Study questions on an antibody Fv against a bacterial UBP-type domain-containing protein

The target is a UBP-type domain-containing protein from Bacteria, and the binder is an antibody Fv made of a VH and a VL chain. Every structure and every outcome below was computed; none was measured. Residues are numbered sequentially along each chain.

Target: MSTTCTHLDTVEVTQLPAAVAGCADCLEIGGRWVHLRMCQACGRIGCCDSSPNRHASAHARREQHPIARSAEPGEDWSWCYVDDVAFVLTES

Starting design: VH: EVQLVESGGGLVRPGRSLRLSCTVSGFNFHSYPISWVRQAPGKGLEWISFIGIELRGGTKEYAASVKGRFTISRDDSKNIAYLQMNSLKTEDTAVYYCTRPALRDAAFDGGYSMGVWGQGTTVTVSS VL: DIQMTQSPSSLSASVGDRVTITCRTSQDIGYRVAWYQQKPGKAPKLLIFDADVLETGVPSRFSGSGSGTVFTLTISSLQPEDFAAYYCQQTGSLPLTFGQGTRLEIK

Here is the predicted structure of the unmutated complex.
Amino acid sequence: MSTTCTHLDTVEVTQLPAAVAGCADCLEIGGRWVHLRMCQACGRIGCCDSSPNRHASAHARREQHPIARSAEPGEDWSWCYVDDVAFVLTES
Amino acid sequence: EVQLVESGGGLVRPGRSLRLSCTVSGFNFHSYPISWVRQAPGKGLEWISFIGIELRGGTKEYAASVKGRFTISRDDSKNIAYLQMNSLKTEDTAVYYCTRPALRDAAFDGGYSMGVWGQGTTVTVSS
Amino acid sequence: DIQMTQSPSSLSASVGDRVTITCRTSQDIGYRVAWYQQKPGKAPKLLIFDADVLETGVPSRFSGSGSGTVFTLTISSLQPEDFAAYYCQQTGSLPLTFGQGTRLEIK
């Protein structure tokens, strides 16, 4: 099991949108979420694994987009669903 | 495989101290929060403490029944969480479990389902 | 603190029966309820979270429902391995609190 993320080359989107409406898939079905994640390959907003529908991890598996960041206010951490690890992206 | 193994339980007199350990394996410990839950003999479950991950500030929370007496900590380099129990009382007699969320990414509020449990360690506080 | 009250406290049933265990809360907690199974001498096992989401690996005969202040766990056709204690838990507000438990026994 890797202690670091080995998929950083898949990151294309790092900035949250100015307004986050919710989990895109939950909004379509009338579902609920706990916390939001943004896919860092494509920018789609999904719901975390604490949520009933777990849309962010489902998206990661379906699209092979392994990394999502928190889309909650004041948070900057990311999660790799393949390597099972939390981290913060460094910009230099 | 994902495992949590508690140790350090035993028989102690009231007013004494004891430190429990939760040794983890099979997952990236530094990326998961940990809770302690206890169960007194013949009684139900009681959540007693939580520690978050360092990346999110390492927040510690306690139930009122133990606040000020118990201290949760973690050593991510050793894959161990600790519960330091001071000023023990007879009502602290219980099996103590450490738990991890079932879910892969960490959430503090609204997501504290306890998906993985250790086997428990028994603490008996008796004169 | 949010109190969680389970009913019944104990229940006798036969293999193949449908059973329902109810958890009532002292205030509205939305959907933030988990259910656990515990066999004697063993740690609890998560069955359901967020009122109605089945944890991975849990048999489909288990289901949850409810919102607000009343929640139920249903076992549609009891199997021999289902005779255990069951606990509800609110998962949304500190301190986290559990119901007092329901013992499900073989008739």

The first mutant changes the starting design with three swaps: VH Phe108 to Tyr in CDR-H3, and VL Gly30 to Asp and VL Tyr31 to Phe in CDR-L1. Phe108 and Gly30 have no steady contact with the target, while Tyr31 rests on target Pro52. Does the mutant score above or below the start?

Prediction: it ranks better, and all three swaps are carried forward. Phe31 now lies against target Arg32, Val34 and Pro52, Tyr108 only grazes Glu75, and Asp30 still reaches nothing. A less polar ring may suit Pro52 and Val34 better, but the three swaps came together, so none can be given the credit.

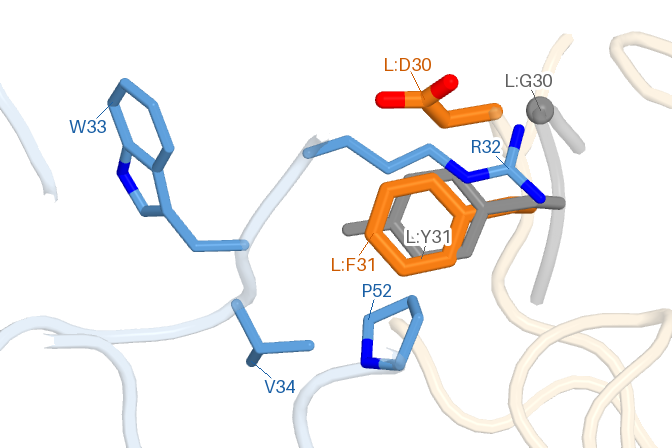
VL Tyr31 to Phe and VL Gly30 to Asp near target Arg32, Trp33, Val34 and Pro52, with old side chains gray, new ones orange and target residues blue. Only one of the repeated predictions is pictured each time, with dashes for its possible hydrogen bonds; the text goes by what most predictions agree on, which may be fewer bonds.

The next mutant has one swap, VL Phe31 to Thr. Phe31 covers target Arg32, Val34 and Pro52. Can a small, partly polar side chain do the same work?

Prediction: the mutant ranks worse than the best design so far, which stays as it was. Thr31 keeps only Arg32, although VL Asp50 gains a salt bridge with that same arginine. The likely reason is size: threonine has too little nonpolar surface to replace the ring.

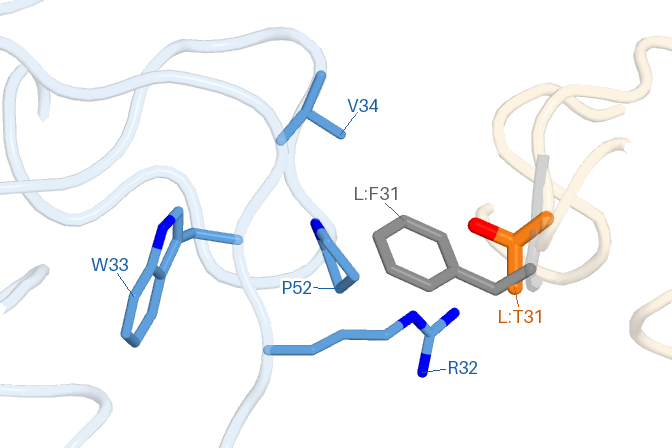
VL Phe31 to Thr, with target Arg32, Trp33, Val34 and Pro52.

Now three swaps go in together: VH Arg56 to Leu in CDR-H2, VH Asp109 to Glu in CDR-H3, and VL Phe31 to Leu. Arg56 forms a salt bridge with target Glu75 and lies against Trp77; Asp109 hydrogen-bonds to His35 and pairs with Arg37; Phe31 has the contacts described above. What happens to the score?

Prediction: it falls below that of the best design so far, so nothing is kept. Leu56 retains Trp77 but cannot pair with Glu75, Glu109 sits near the like charge of Glu75, and Leu31 finds no steady partner. Lost charge pairing may contribute, though the swaps cannot be separated.

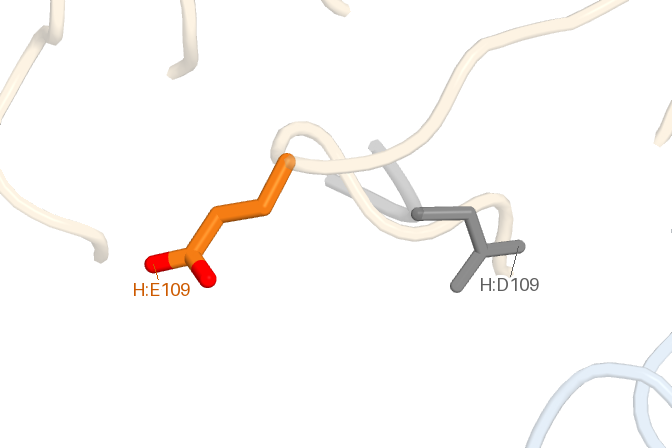
VH Asp109 to Glu, with the old binder laid onto the new pose and no target residue close enough to be drawn.

VH His30, in CDR-H1, hydrogen-bonds through its side chain to the backbone of target Thr3 and rests on Val85. The swap is His30 to Met. Does a flexible, nonpolar side chain serve here?

Prediction: this mutant is far inferior by the score, and His30 stays. Met30 has only a slight contact with Thr3, and VH Asn28 loses its hydrogen bond to the backbone of Asp83. Methionine's side chain is a poor substitute for histidine's in hydrogen bonding, which probably matters here.

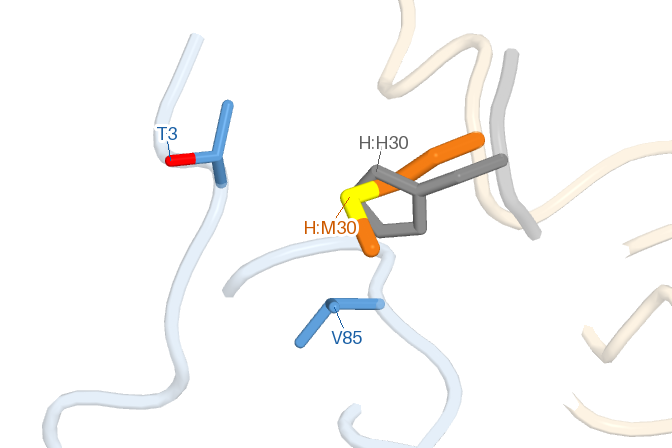
VH His30 to Met, with target Thr3 and Val85.

In CDR-L2, VL Val53 sits against target Pro52. The swap is Val53 to Thr, nearly the same size but more polar. Is the difference enough to matter?

Prediction: yes, the mutant scores below the best design so far, and Val53 is retained. Thr53 merely brushes Arg54. Elsewhere, VH Asp105 loses a hydrogen bond to Tyr81 and VL Phe31 loses Arg32. The added hydroxyl may suit the nonpolar proline less well.

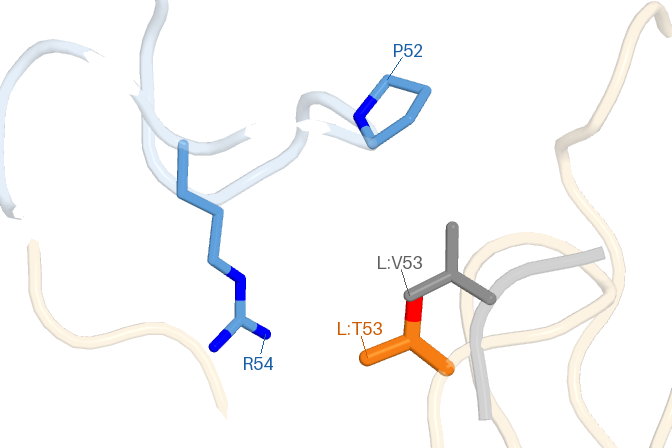
VL Val53 to Thr, with target Pro52 and Arg54.

VH Leu55, in CDR-H2, lies among target Ala86, Phe87 and Val88. The swap is Leu55 to Asp. How does a negative charge fare in that setting?

Prediction: far worse, so Leu55 stays. The model cannot place this mutant reliably, and its new contacts cannot be read. A plausible reason is that a charged side chain is poorly matched to three nonpolar neighbors.

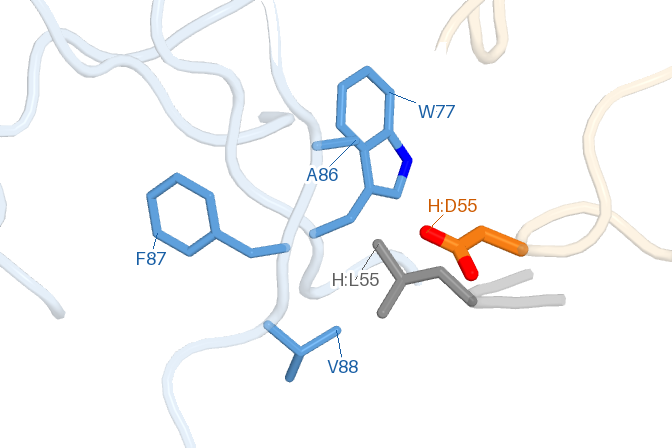
VH Leu55 to Asp, with target Trp77, Ala86, Phe87 and Val88.

Three swaps again: VH Gly26 to Ile in CDR-H1, VH Ala107 to Val in CDR-H3, and VL Phe31 to Gln. Gly26 makes slight contact with target Met1, Ala107 rests on Trp77, and Phe31 covers Arg32, Val34 and Pro52. Does the added bulk in VH help?

Prediction: the mutant is inferior by the score, and the best design so far is unchanged. None of the three new residues holds a steady target contact. Polar Gln31 probably suits the nonpolar part of its site poorly, but the share of each swap is unknown.

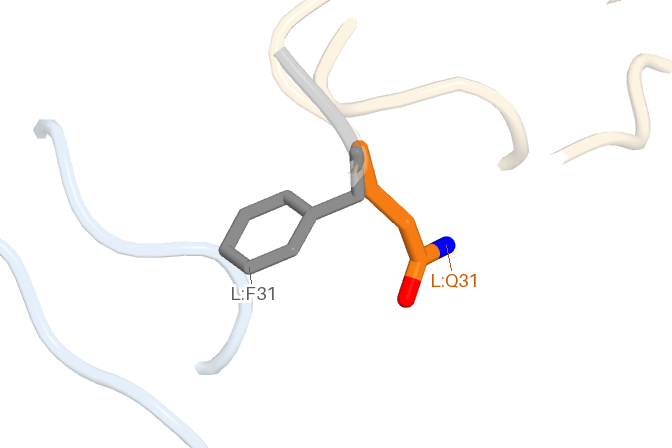
VL Phe31 to Gln, with the old binder laid onto the new pose and no target residue close enough to be drawn.

The next mutant combines VH Tyr32 to Val, VH Asp105 to Tyr and VH Asp109 to Tyr. Tyr32 touches target Trp79 and hydrogen-bonds to Asp84. Asp105 forms a salt bridge with Arg37 and hydrogen bonds to Tyr81 and the backbone of Asp49, despite the like charge of Asp49. Asp109 pairs with Arg37 and hydrogen-bonds to His35. Can these residues be replaced together?

Prediction: the mutant ranks far worse, and all three original residues stay. No reliable pose emerges, so the new contacts are unknown. Removing two negative charges that pair with Arg37 is a likely part of the problem, but the swaps are not isolated.

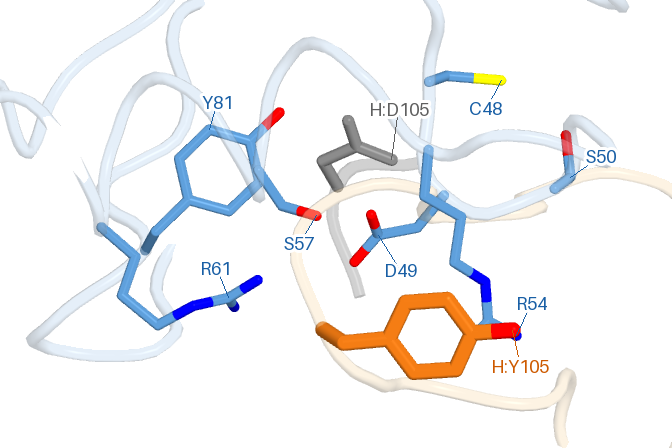
VH Asp105 to Tyr, laid onto the earlier design's pose, with target Cys48, Asp49, Ser50, Arg54, Ser57, Arg61 and Tyr81.

VH Leu103, in CDR-H3, rests on target Asp49 and Ser50. The swap is Leu103 to Ser, which gives up nonpolar bulk for a small hydroxyl. Better or worse?

Prediction: far better, and with Ser103 carried forward this becomes the best design so far. Ser103 keeps both neighbors and adds a hydrogen bond to Ser50. VH Arg104 gains a salt bridge with Asp49, a hydrogen bond to Ser57 and contact with Trp79, while Arg56 loses its salt bridge with Glu75. A small polar side chain probably matches these polar neighbors better than leucine.

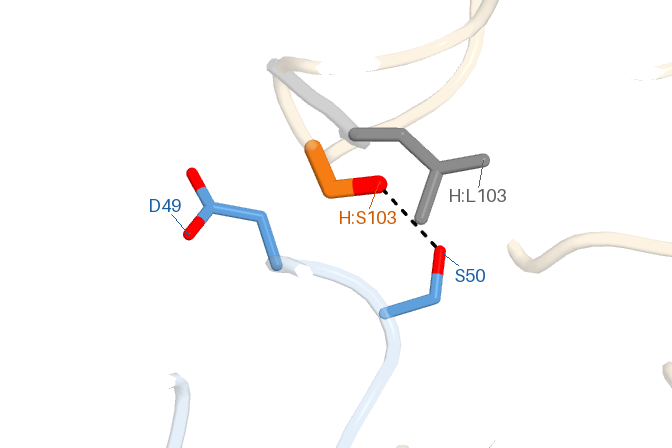
VH Leu103 to Ser, with target Asp49 and Ser50.

VH Ala107 lies against target Trp77, and its backbone hydrogen-bonds to the same residue. The swap is Ala107 to Phe. Would an aromatic ring gain more from the tryptophans nearby?

Prediction: no, the mutant scores far below the best design so far, and Ala107 remains. Phe107 contacts Trp79 instead, and both links to Trp77 disappear. The ring is probably too large for the place alanine occupies.

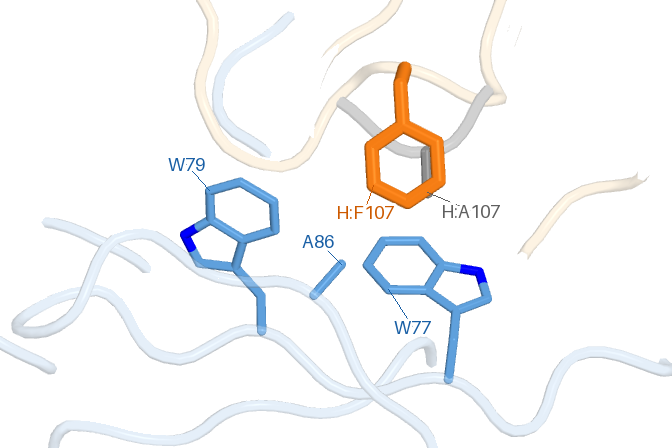
VH Ala107 to Phe, with the old binder laid onto the new pose, and target Trp77, Trp79 and Ala86.

This mutant joins VH Phe27 to Tyr, VL Phe49 to Glu and VL Asp50 to Glu. Phe27 only skims target Met1 and Asp84, framework residue Phe49 lies on Arg54, and Asp50 rests on Pro52. Is a new negative charge beside Arg54 useful?

Prediction: the result is far inferior by the score, and no swap is kept. Yet Glu49 does form a salt bridge with Arg54, Glu50 reaches Val34 and makes a backbone hydrogen bond to Arg32, and Tyr27 behaves as Phe27 did. These contacts do not explain the drop.

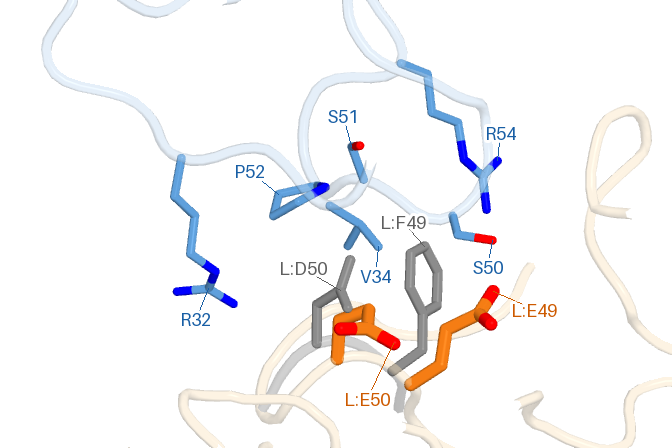
VL Asp50 to Glu and VL Phe49 to Glu, with target Arg32, Val34, Ser50, Ser51, Pro52 and Arg54.

Three mild swaps come next: VH Phe27 to Tyr, VH Ser31 to Thr and VH Ala106 to Ser. Ser31 touches target Trp79, Val85 and Ala86 and hydrogen-bonds to the backbone of Ala86. Phe27 and Ala106 make only slight contacts. Do such small changes matter?

Prediction: they rank far worse together, and the best design so far stands. Thr31 keeps its hydrogen bond but loses Ala86 packing, and Ser106 gains a hydrogen bond to Ser50. Meanwhile His30 loses the Thr3 backbone and Arg104 loses Ser57. Those losses may matter, but no single swap can be blamed.

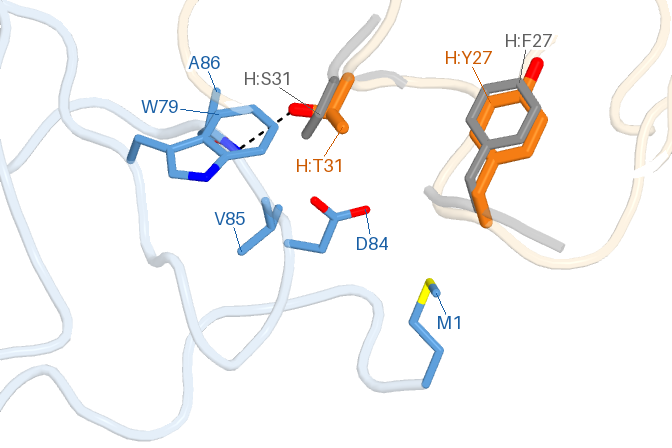
VH Ser31 to Thr and VH Phe27 to Tyr, with target Met1, Trp79, Asp84, Val85 and Ala86.

VL Phe49 returns alone, swapped to Ile. The original ring lies on target Arg54. Will a nonpolar side chain without a ring do?

Prediction: the mutant scores below the best design so far, so Phe49 stays. Ile49 has only faint contact with Ser50 and Arg54, even as VL Glu55 gains a salt bridge with Arg54. Losing the broad aromatic surface is the probable cause.

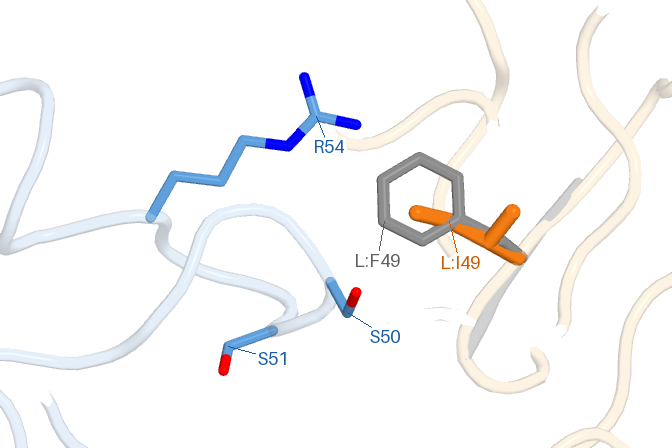
VL Phe49 to Ile, with target Ser50, Ser51 and Arg54.

Next come VH Tyr32 to Arg, VL Asp50 to Glu and VL Asp52 to Glu. Tyr32 meets target Trp79 and Asp84, Asp50 rests on Pro52, and Asp52 forms a salt bridge with Arg32. Do longer acids and a new positive charge help?

Prediction: the mutant ranks worse, and none of the swaps is adopted. Both glutamates pair with Arg32, but Arg32 of VL now sits near that like charge. Arg32 of VH only grazes Trp79, and Arg104 loses Ser57 and Trp79. Loss of the tyrosine ring may contribute.

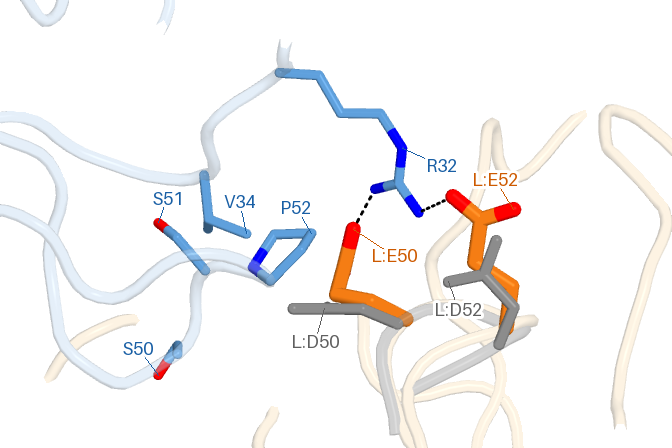
VL Asp50 to Glu and VL Asp52 to Glu, with target Arg32, Val34, Ser50, Ser51 and Pro52.

The next three swaps are VH Ser31 to Phe, VH Ile53 to Phe and VL Asp50 to Arg. Ser31 has the contacts given earlier, Ile53 only skims target Ala86, and Asp50 rests on Pro52. Does more aromatic surface pay?

Prediction: by the score this mutant is far inferior, and the best design so far holds. Phe31 in VH touches Thr3, Val85 and Ala86 but loses the hydrogen bond to Ala86; Phe53 finds no steady contact, and Arg50 shifts to Val34. Phenylalanine's side chain cannot replace serine's hydrogen bond, a possible factor among three swaps.

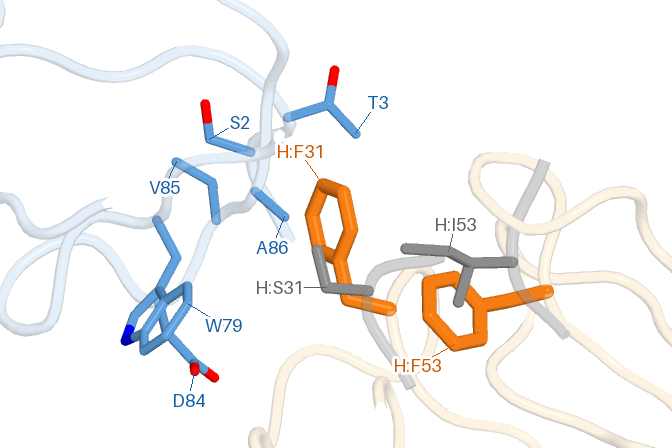
VH Ser31 to Phe and VH Ile53 to Phe, with target Ser2, Thr3, Trp79, Asp84, Val85 and Ala86.

Here VH Arg104 to Leu joins VL Phe49 to Glu and VL Asp50 to Met. Arg104 has a salt bridge with target Asp49, a hydrogen bond to Ser57 and contact with Trp79; Phe49 lies on Arg54 and Asp50 on Pro52. Can nonpolar contact replace the arginine's charge?

Prediction: the mutant scores far below the best design so far, and Arg104 stays. Leu104 meets Trp79, Asp84, Val85 and Ala86, but the polar links are gone. Met50 reaches Val34 and Ser50, and Glu49 has only slight contacts. Losing the charge pair with Asp49 is a likely factor, not an isolated one.

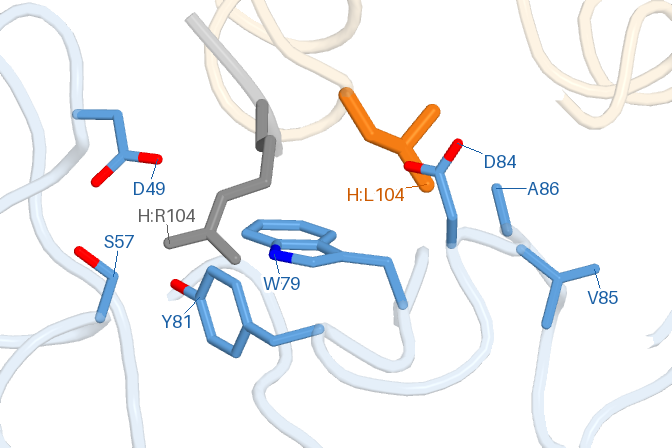
VH Arg104 to Leu, with target Asp49, Ser57, Trp79, Tyr81, Asp84, Val85 and Ala86.

The overall best is the Leu103 to Ser mutant, which also carries VH Phe108 to Tyr, VL Gly30 to Asp and VL Tyr31 to Phe. It ranks far better than the start.

Best design: VH: EVQLVESGGGLVRPGRSLRLSCTVSGFNFHSYPISWVRQAPGKGLEWISFIGIELRGGTKEYAASVKGRFTISRDDSKNIAYLQMNSLKTEDTAVYYCTRPASRDAAYDGGYSMGVWGQGTTVTVSS VL: DIQMTQSPSSLSASVGDRVTITCRTSQDIDFRVAWYQQKPGKAPKLLIFDADVLETGVPSRFSGSGSGTVFTLTISSLQPEDFAAYYCQQTGSLPLTFGQGTRLEIK

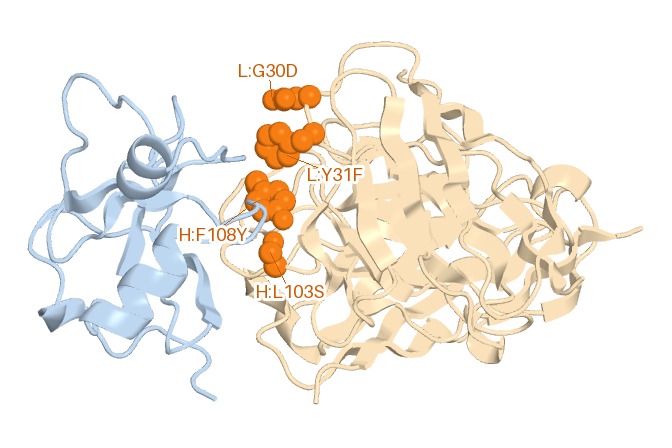
The whole complex, target pale blue and binder pale orange, with side chains that differ from the start as orange spheres.

What does this target want from a binder? In VH, the predictions favor hydrogen-bonding His30, nonpolar Leu55, small polar Ser103 and compact Ala107. They disfavor methionine at 30, a negative charge at 55 and a large ring at 107. In VL, they favor an aromatic ring at 31, against Arg32, Val34 and Pro52, and at 49, against Arg54, with nonpolar Val53 on Pro52. Evidence is less certain where swaps came only in groups: keeping VH Ser31, Tyr32, Arg104 and Asp105 looks prudent, with Arg104 facing Asp49 and Asp105 facing Arg37. VL Asp50 also did no better when changed, but always in company. A new contact alone is a weak guide, since several mutants gained salt bridges or hydrogen bonds and still scored lower.